Our starting design is a helical minibinder. It lays its fourth helix across the hydrogenase assembly chaperone HypC/HupF from Gammaproteobacteria, while its first and third helices reach the target's C-terminal helix.

The target: MCLAIPMQVIAVDDSGLSVRCEARGIEREAGLLMSQGEEIAVGDYVMISLGQVMQKVTAKEAAIAWAHYDEIFAAIDNKHA

The starting binder: SSSSSKSEKIEKFEKFLEKAMDELEKLAKEGKIDEFKEYIEENSDEFPEEAEILVELIEEALKEGADEETMEKIRMNMEDFLILMKAAA

In silico complex, binder last:
Amino acid sequence: MCLAIPMQVIAVDDSGLSVRCEARGIEREAGLLMSQGEEIAVGDYVMISLGQVMQKVTAKEAAIAWAHYDEIFAAIDNKHA
Amino acid sequence: SSSSSKSEKIEKFEKFLEKAMDELEKLAKEGKIDEFKEYIEENSDEFPEEAEILVELIEEALKEGADEETMEKIRMNMEDFLILMKAAA
Repeated sequence: MCLAIPMQVIAVDDSGLSVRCEARGIEREAGLLMSQGEEIAVGDYVMISLGQVMQKVTAKEAAIAWAHYDEIFAAIDNKHA
Repeated sequence: SSSSSKSEKIEKFEKFLEKAMDELEKLAKEGKIDEFKEYIEENSDEFPEEAEILVELIEEALKEGADEETMEKIRMNMEDFLILMKAAA
């Protein structure tokens, strides 16, 4: 299993080799070395794994991914009830 | 309602991860990164479901080898999991 975090690009580094991203108030830097062949711009939604942008996604795809994570963590919490 | 309970759990889990990152660094210096999975299993009594997820992530990272690059991937998986735990409703 490999975690991929859906985030929105809020800045592209001057070098073009990394981006600063945000989701739900949390910021994270990610590299662009694994996303060869795709142009990444401010406002894009991306899946980030192991500090690298893996692919662009739509806003809807990002929202679906977060809904899935919300269900997983809710299920974990329910096991403690 | 559950925000104070979840906030306390997240704080404890974050402290657990800090200790785990220290242990990972120690194991790397000893050439024993592959033993990190066992450390997580033995030290996660308060987080059994979360530990199962972490162990799966560790095993996936170790498929590429037990070296410094793998150590960084494991560290980043733990940070990614913490982000998801903090952000999930």

The binder's Phe81, Ile83 and Leu84 cover a largely hydrophobic patch that includes the target's Leu3, Ile5, Ile26 and Phe73, and the binder's Asp80 pairs with the target's Arg28. Every structure and outcome here comes from computation, with nothing measured. Each step changes the best binder so far, which we call the template.

We begin with Lys9Glu, Ile83Val and Ala87Asp. Lys9 forms a salt bridge with the target's Asp77, Ile83 rests on its Ile5, Ile26 and Arg28, and Ala87 lies against its Arg24 and Trp66. What this variant does to predicted binding is reduce it sharply. No reliable pose emerges. Facing an aspartate with another acid is one plausible cost, and shrinking a hydrophobic contact is another.

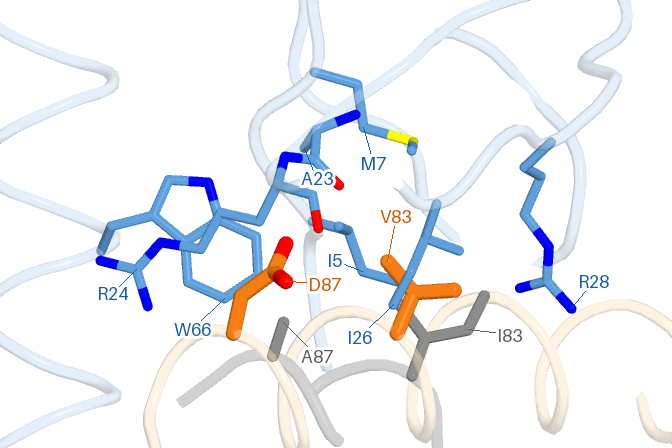
Ala87Asp and Ile83Val, overlaid on the template's pose near the target's Ile5, Arg24, Ile26 and Trp66, with old side chains gray, new ones orange and target residues blue. These views use one predicted model apiece and draw its polar contacts as dashes; the text goes by what most predictions agree on, which may be fewer bonds.

Next come Glu50Ile, Met76Arg and Phe81Ile. Glu50 touches the target's Ile76, Met76 its Leu50, and Phe81 its Leu3 and Phe73. These changes are predicted to strongly disfavor binding. The binder finds no dependable placement, perhaps because a charge now faces a leucine and an aromatic ring has left the hydrophobic patch.

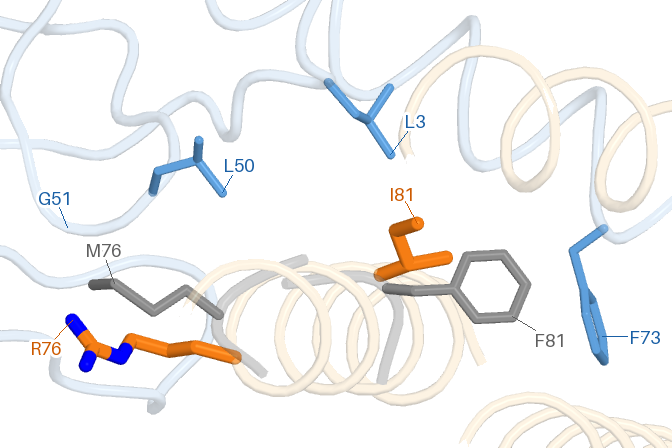
Met76Arg and Phe81Ile beside the target's Leu3, Leu50 and Phe73.

Now consider Glu49Ile, Glu79Asp and Asp80Lys. Glu49 leans on the target's Ile76 and Lys79, while Glu79 has no lasting contact. Asp80, besides pairing with the target's Arg28, hydrogen-bonds to the backbone of its Leu50. Our model estimates that binding is greatly diminished, and the pose is uncertain. Lysine at 80 is the natural suspect, since it puts a positive charge beside arginine.

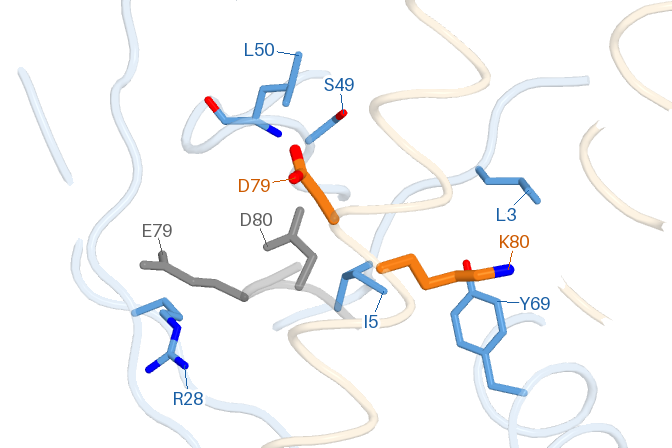
Asp80Lys and Glu79Asp with the target's Leu3, Ile5, Arg28 and Leu50.

The following step combines Glu49Arg, Ile83Ala and Leu84Phe. Glu49 and Ile83 sit as before, and Leu84 nestles among the target's Leu3, Ile5, Trp66, Tyr69 and Phe73. If these are introduced, the computed verdict is severe impairment, with no trustworthy pose. Alanine may leave a gap at 83, while phenylalanine may crowd the enclosed site at 84.

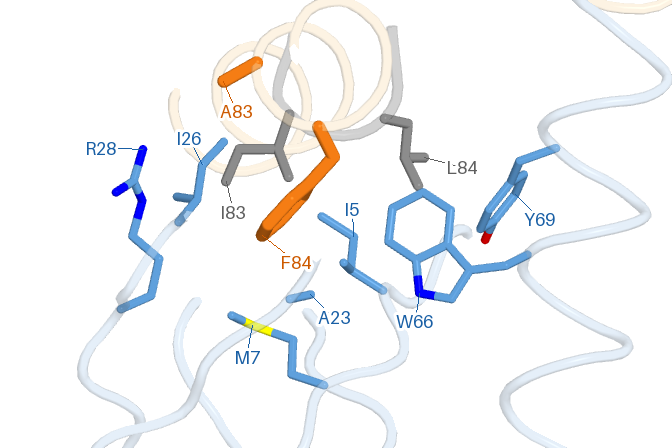
Leu84Phe and Ile83Ala among the target's Ile5, Ile26, Trp66 and Tyr69.

We turn to Glu50Tyr, Glu60Trp and Ala87Leu. Glu50 meets the target's Ile76, Glu60 grazes its Met1, and Ala87 makes a backbone hydrogen bond to its Arg24. As a result of these changes, predicted affinity falls steeply. The model cannot settle on a complex. All the new side chains are larger, and the space around 87 may be especially tight.

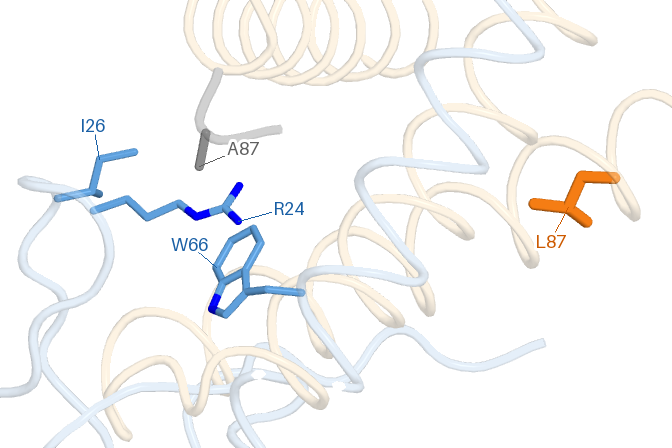
Ala87Leu, overlaid on the template's pose, with the target's Arg24, Ile26 and Trp66.

Then we have Phe81Leu, Leu84Gln, Met85His and Ala88Pro, all at positions that touch the target's Phe73. The expected effect is to reduce binding drastically, and no convincing pose remains. Glutamine brings a polar group into a greasy site and proline tends to disrupt helices, so either could be responsible.

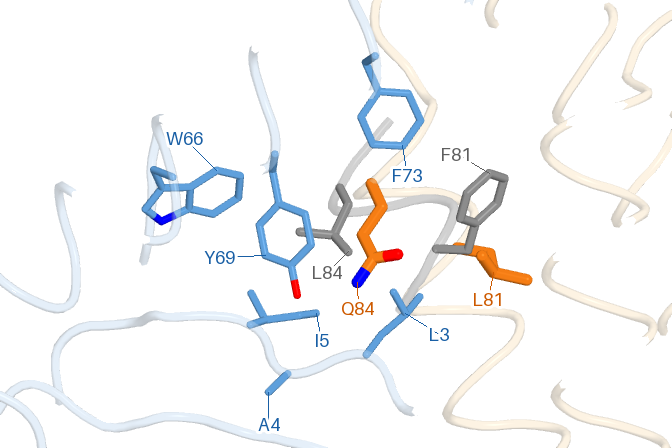
Leu84Gln and Phe81Leu, overlaid on the template's pose, near the target's Leu3, Ile5, Tyr69 and Phe73.

Glu49Arg returns, this time with Met85Asn. Glu49 lies by the target's Ile76 and Lys79, and Met85 covers its Phe73. In the prediction, this pair heavily disfavors binding and leaves the placement unresolved. Arginine may repel the target's lysine, and asparagine is probably a poor cover for an aromatic ring.

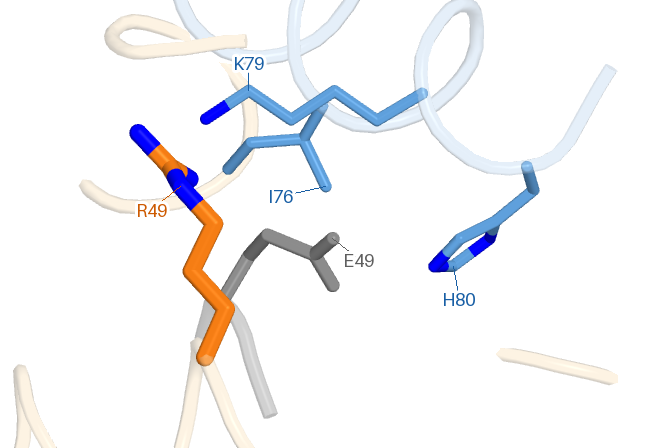
Glu49Arg, overlaid on the template's pose, beside the target's Ile76, Lys79 and His80.

Next are Glu79Lys, Asp80Glu and Ile83Met. Glu79 has no steady partner, while Asp80 and Ile83 both meet the target's Ile5 and Arg28. We estimate that binding is much diminished, again without a credible pose. Glutamate keeps the charge at 80 but adds length, which may spoil the geometry, though the other changes could equally matter.

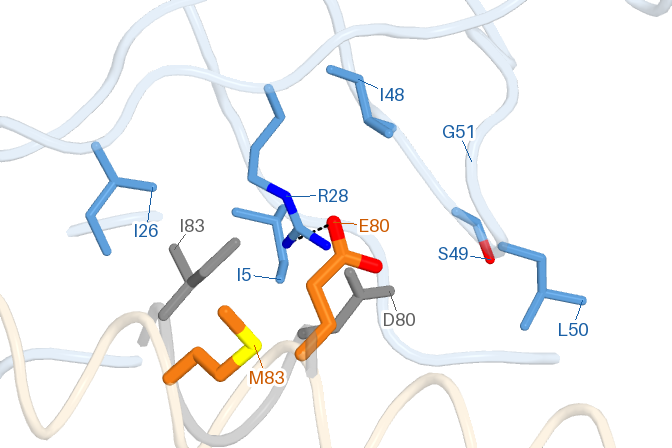
Asp80Glu and Ile83Met with the target's Ile5, Ile26, Arg28 and Leu50.

Now take Ile53Met, Lys73Ile, Met76Glu and Leu82His. Ile53 brushes the target's Ile76, Lys73 and Met76 rest on its Leu50, and Leu82 makes no regular contact. The computed verdict is major impairment, with no clear docking position. As with arginine earlier, a charge at 76 may be a poor match for the target's leucine.

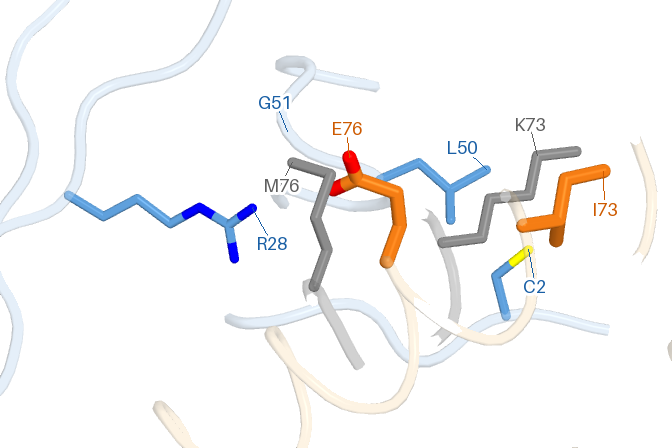
Met76Glu and Lys73Ile near the target's Cys2, Arg28 and Leu50.

We move to Leu57Phe, Glu60Arg and Met85Glu. Leu57 lies along the target's Met1, Cys2 and Leu3, Glu60 just reaches its Met1, and Met85 sits on its Phe73. Modelled affinity decreases greatly, and the pose cannot be trusted. Extra bulk against the target's N-terminus or an acid against its phenylalanine could explain this.

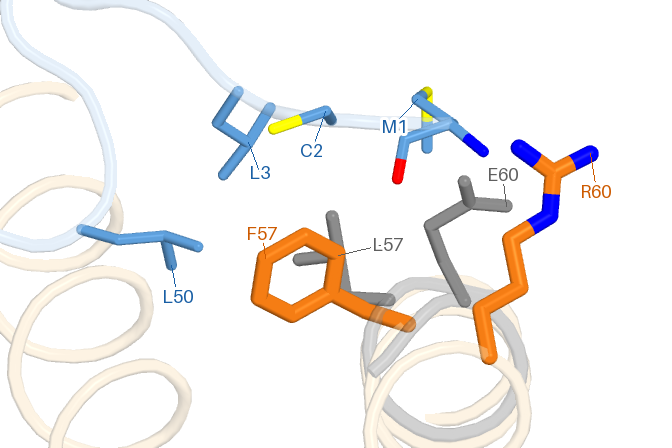
Leu57Phe and Glu60Arg, overlaid on the template's pose, by the target's Met1, Cys2 and Leu3.

Now come Lys6Met and Lys9Arg, in the first helix. Lys6 has no steady contact, and Lys9 pairs with the target's Asp77. What this variant does to predicted binding is improve it, so it becomes the template. Met6 now rests on the target's Asp77, and Arg9 lies against its His80 and hydrogen-bonds to it. This broader contact with the target's helix seems to outweigh losing both the salt bridge and the hydrogen bond from the binder's Asp80 to the target's Leu50.

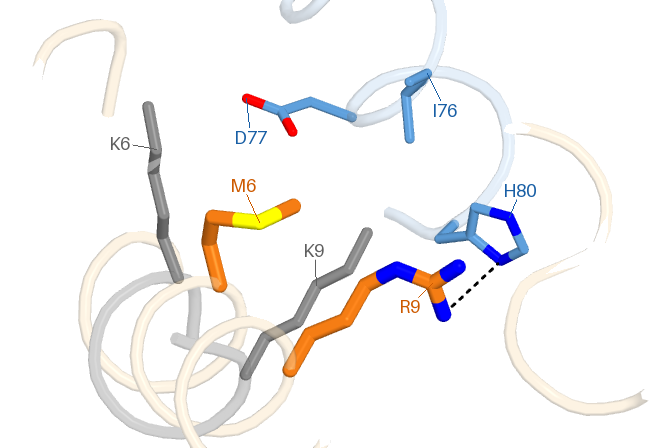
Lys9Arg and Lys6Met with the target's Ile76, Asp77 and His80.

On that template we try Glu56Ile and Ala87Asn. Glu56 touches the target's Met1, and Ala87 its Arg24 and Trp66. The pair is predicted to disfavor binding strongly, and no reliable pose is found. Aspartate, leucine and asparagine at 87 have now all appeared in much poorer variants, which suggests a need for something small, although none was tested alone.

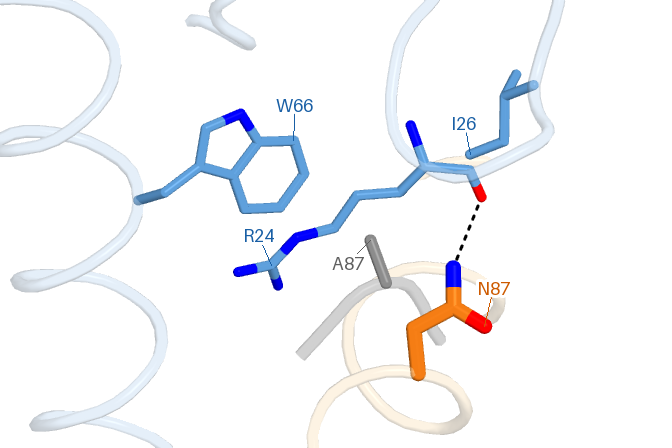
Ala87Asn beside the target's Arg24, Ile26 and Trp66.

Next are Met6Phe and Arg9Asn, replacing the residues that meet the target's Asp77 and His80, respectively. Our model estimates a large loss of binding. Phe6 still touches the target's Asp77, but Asn9 scarcely reaches its His80. The binder's Asp80 regains its hydrogen bond, yet its Glu49 and Leu57 lose contact with the target's His80 and Leu3. Asparagine is probably too short to stand in for arginine.

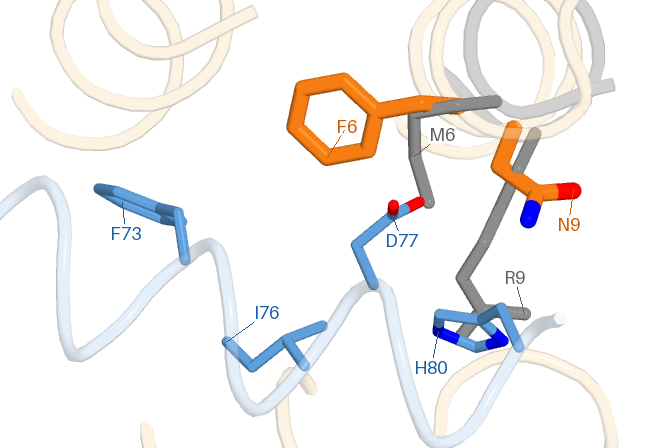
Arg9Asn and Met6Phe with the target's Phe73, Ile76, Asp77 and His80.

Still on the same template, we introduce Ser2Asn, Ser5Arg and Ile83Phe. Neither serine holds a contact, while Ile83 sits on the target's Ile5, Ile26 and Arg28. The computed verdict is improvement, and these changes carry forward. Phe83 keeps those partners and adds the target's Met7. Arg5 meets the target's Ala81, Asn2 skims its Asp77 and Ala81, and the binder's Asp80 recovers its hydrogen bond. A broad ring may cover the strands better than valine, alanine or methionine could, though the credit may be shared.

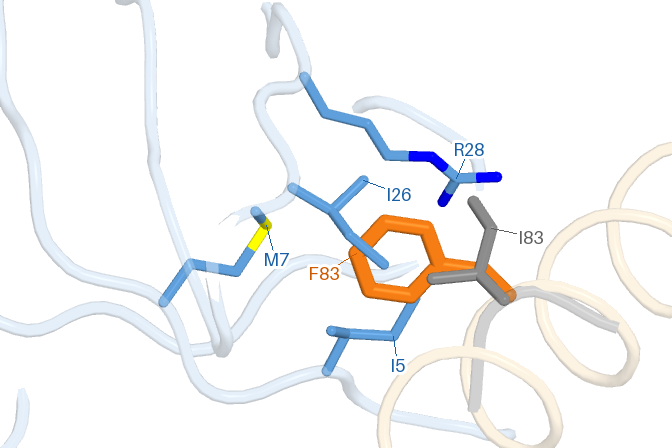
Ile83Phe against the target's Ile5, Met7, Ile26 and Arg28.

Then come Glu38Asp, Met76Leu, Asn77Thr and Leu84Ile. Glu38 has no steady contact, Met76 rests on the target's Leu50, Asn77 grazes its Leu3 and Leu50, and Leu84 fills the central hydrophobic site. As a result, predicted affinity increases, and this is our new template. Asp38, Leu76 and Thr77 behave much like their predecessors, Ile84 lets go of the target's Trp66, and the binder's Lys73 returns to the target's Leu50. These contacts do not clearly explain the gain, but 76 and 84 both stay aliphatic.

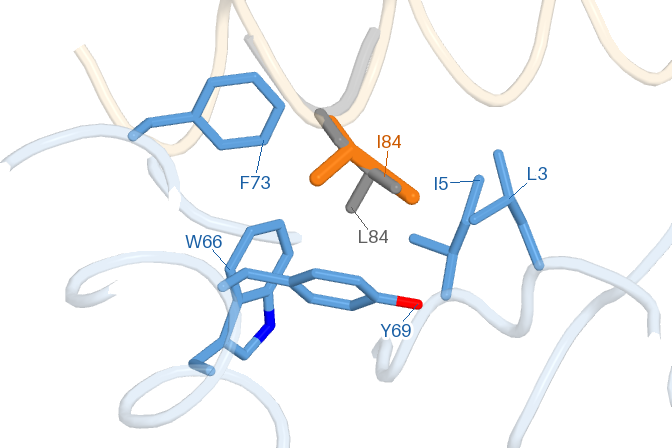
Leu84Ile among the target's Leu3, Ile5, Trp66, Tyr69 and Phe73.

Now consider Arg5Ala, Arg9Tyr, Glu50Leu and Met85Trp. Arg5 by now only brushes the target's Ala81, Arg9 bonds to its His80, Glu50 touches its Ile76, and Met85 its Phe73. The predicted effect is to reduce binding greatly, so the template stays. Ala5 loses touch, but Tyr9 and Trp85 keep their partners and Leu50 adds the target's Phe73. Elsewhere, the binder's Glu49 and Asp80 lose contact with the target's His80 and Leu3, and its Glu60 loses a hydrogen bond to the target's Met1. The bulkier residues may be nudging the whole binder out of position.

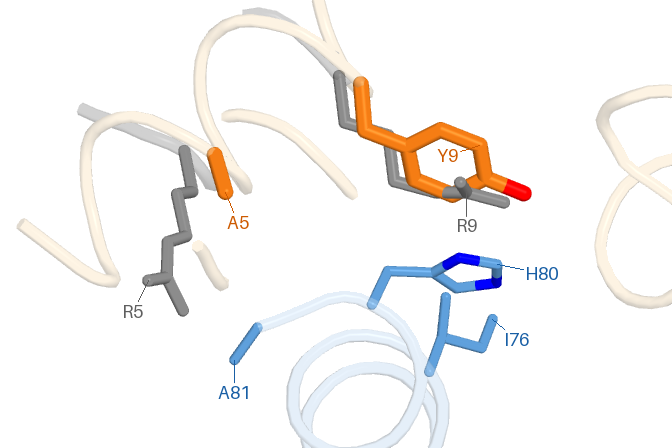
Arg9Tyr and Arg5Ala near the target's Ile76, His80 and Ala81.

The best design overall therefore carries Ser2Asn, Ser5Arg, Lys6Met, Lys9Arg, Glu38Asp, Met76Leu, Asn77Thr, Ile83Phe and Leu84Ile. It is predicted to bind far better than the start, with a confidently modelled interface.

Its sequence: SNSSRMSERIEKFEKFLEKAMDELEKLAKEGKIDEFKDYIEENSDEFPEEAEILVELIEEALKEGADEETMEKIRLTMEDFLFIMKAAA

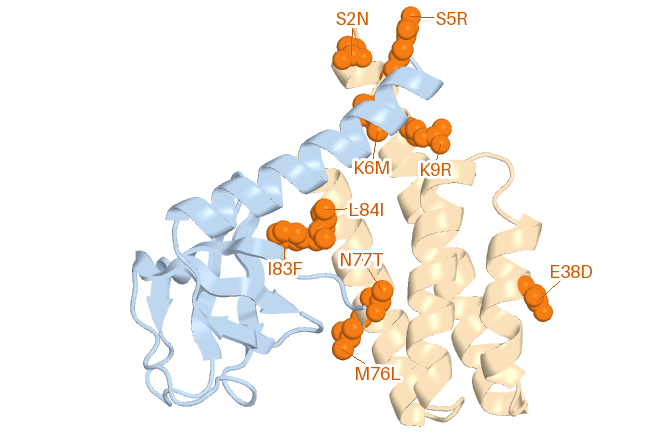
The whole final complex, with the target pale blue, the binder pale orange and side chains that differ from the start as orange spheres.

So what does this target want? The predictions favor a hydrophobic fourth helix, with Phe81, Ile84 and Met85 around the target's Phe73, Phe83 across its strands, and Leu76 on its Leu50. They favor a short acid at binder position 80 for the target's Arg28, and small residues at 87 and 88. Around the edges, they favor Met6 against the target's Asp77, Arg9 on its His80, Glu49 by its Lys79 and His80, and Leu57 and Glu60 along its N-terminus.

They argue against charged or polar residues at binder positions 76, 84 and 85, shrinking 83, enlarging 87, and reversing the charge at 9, 49 or 80. Because the changes always came in groups, each of these preferences remains an inference.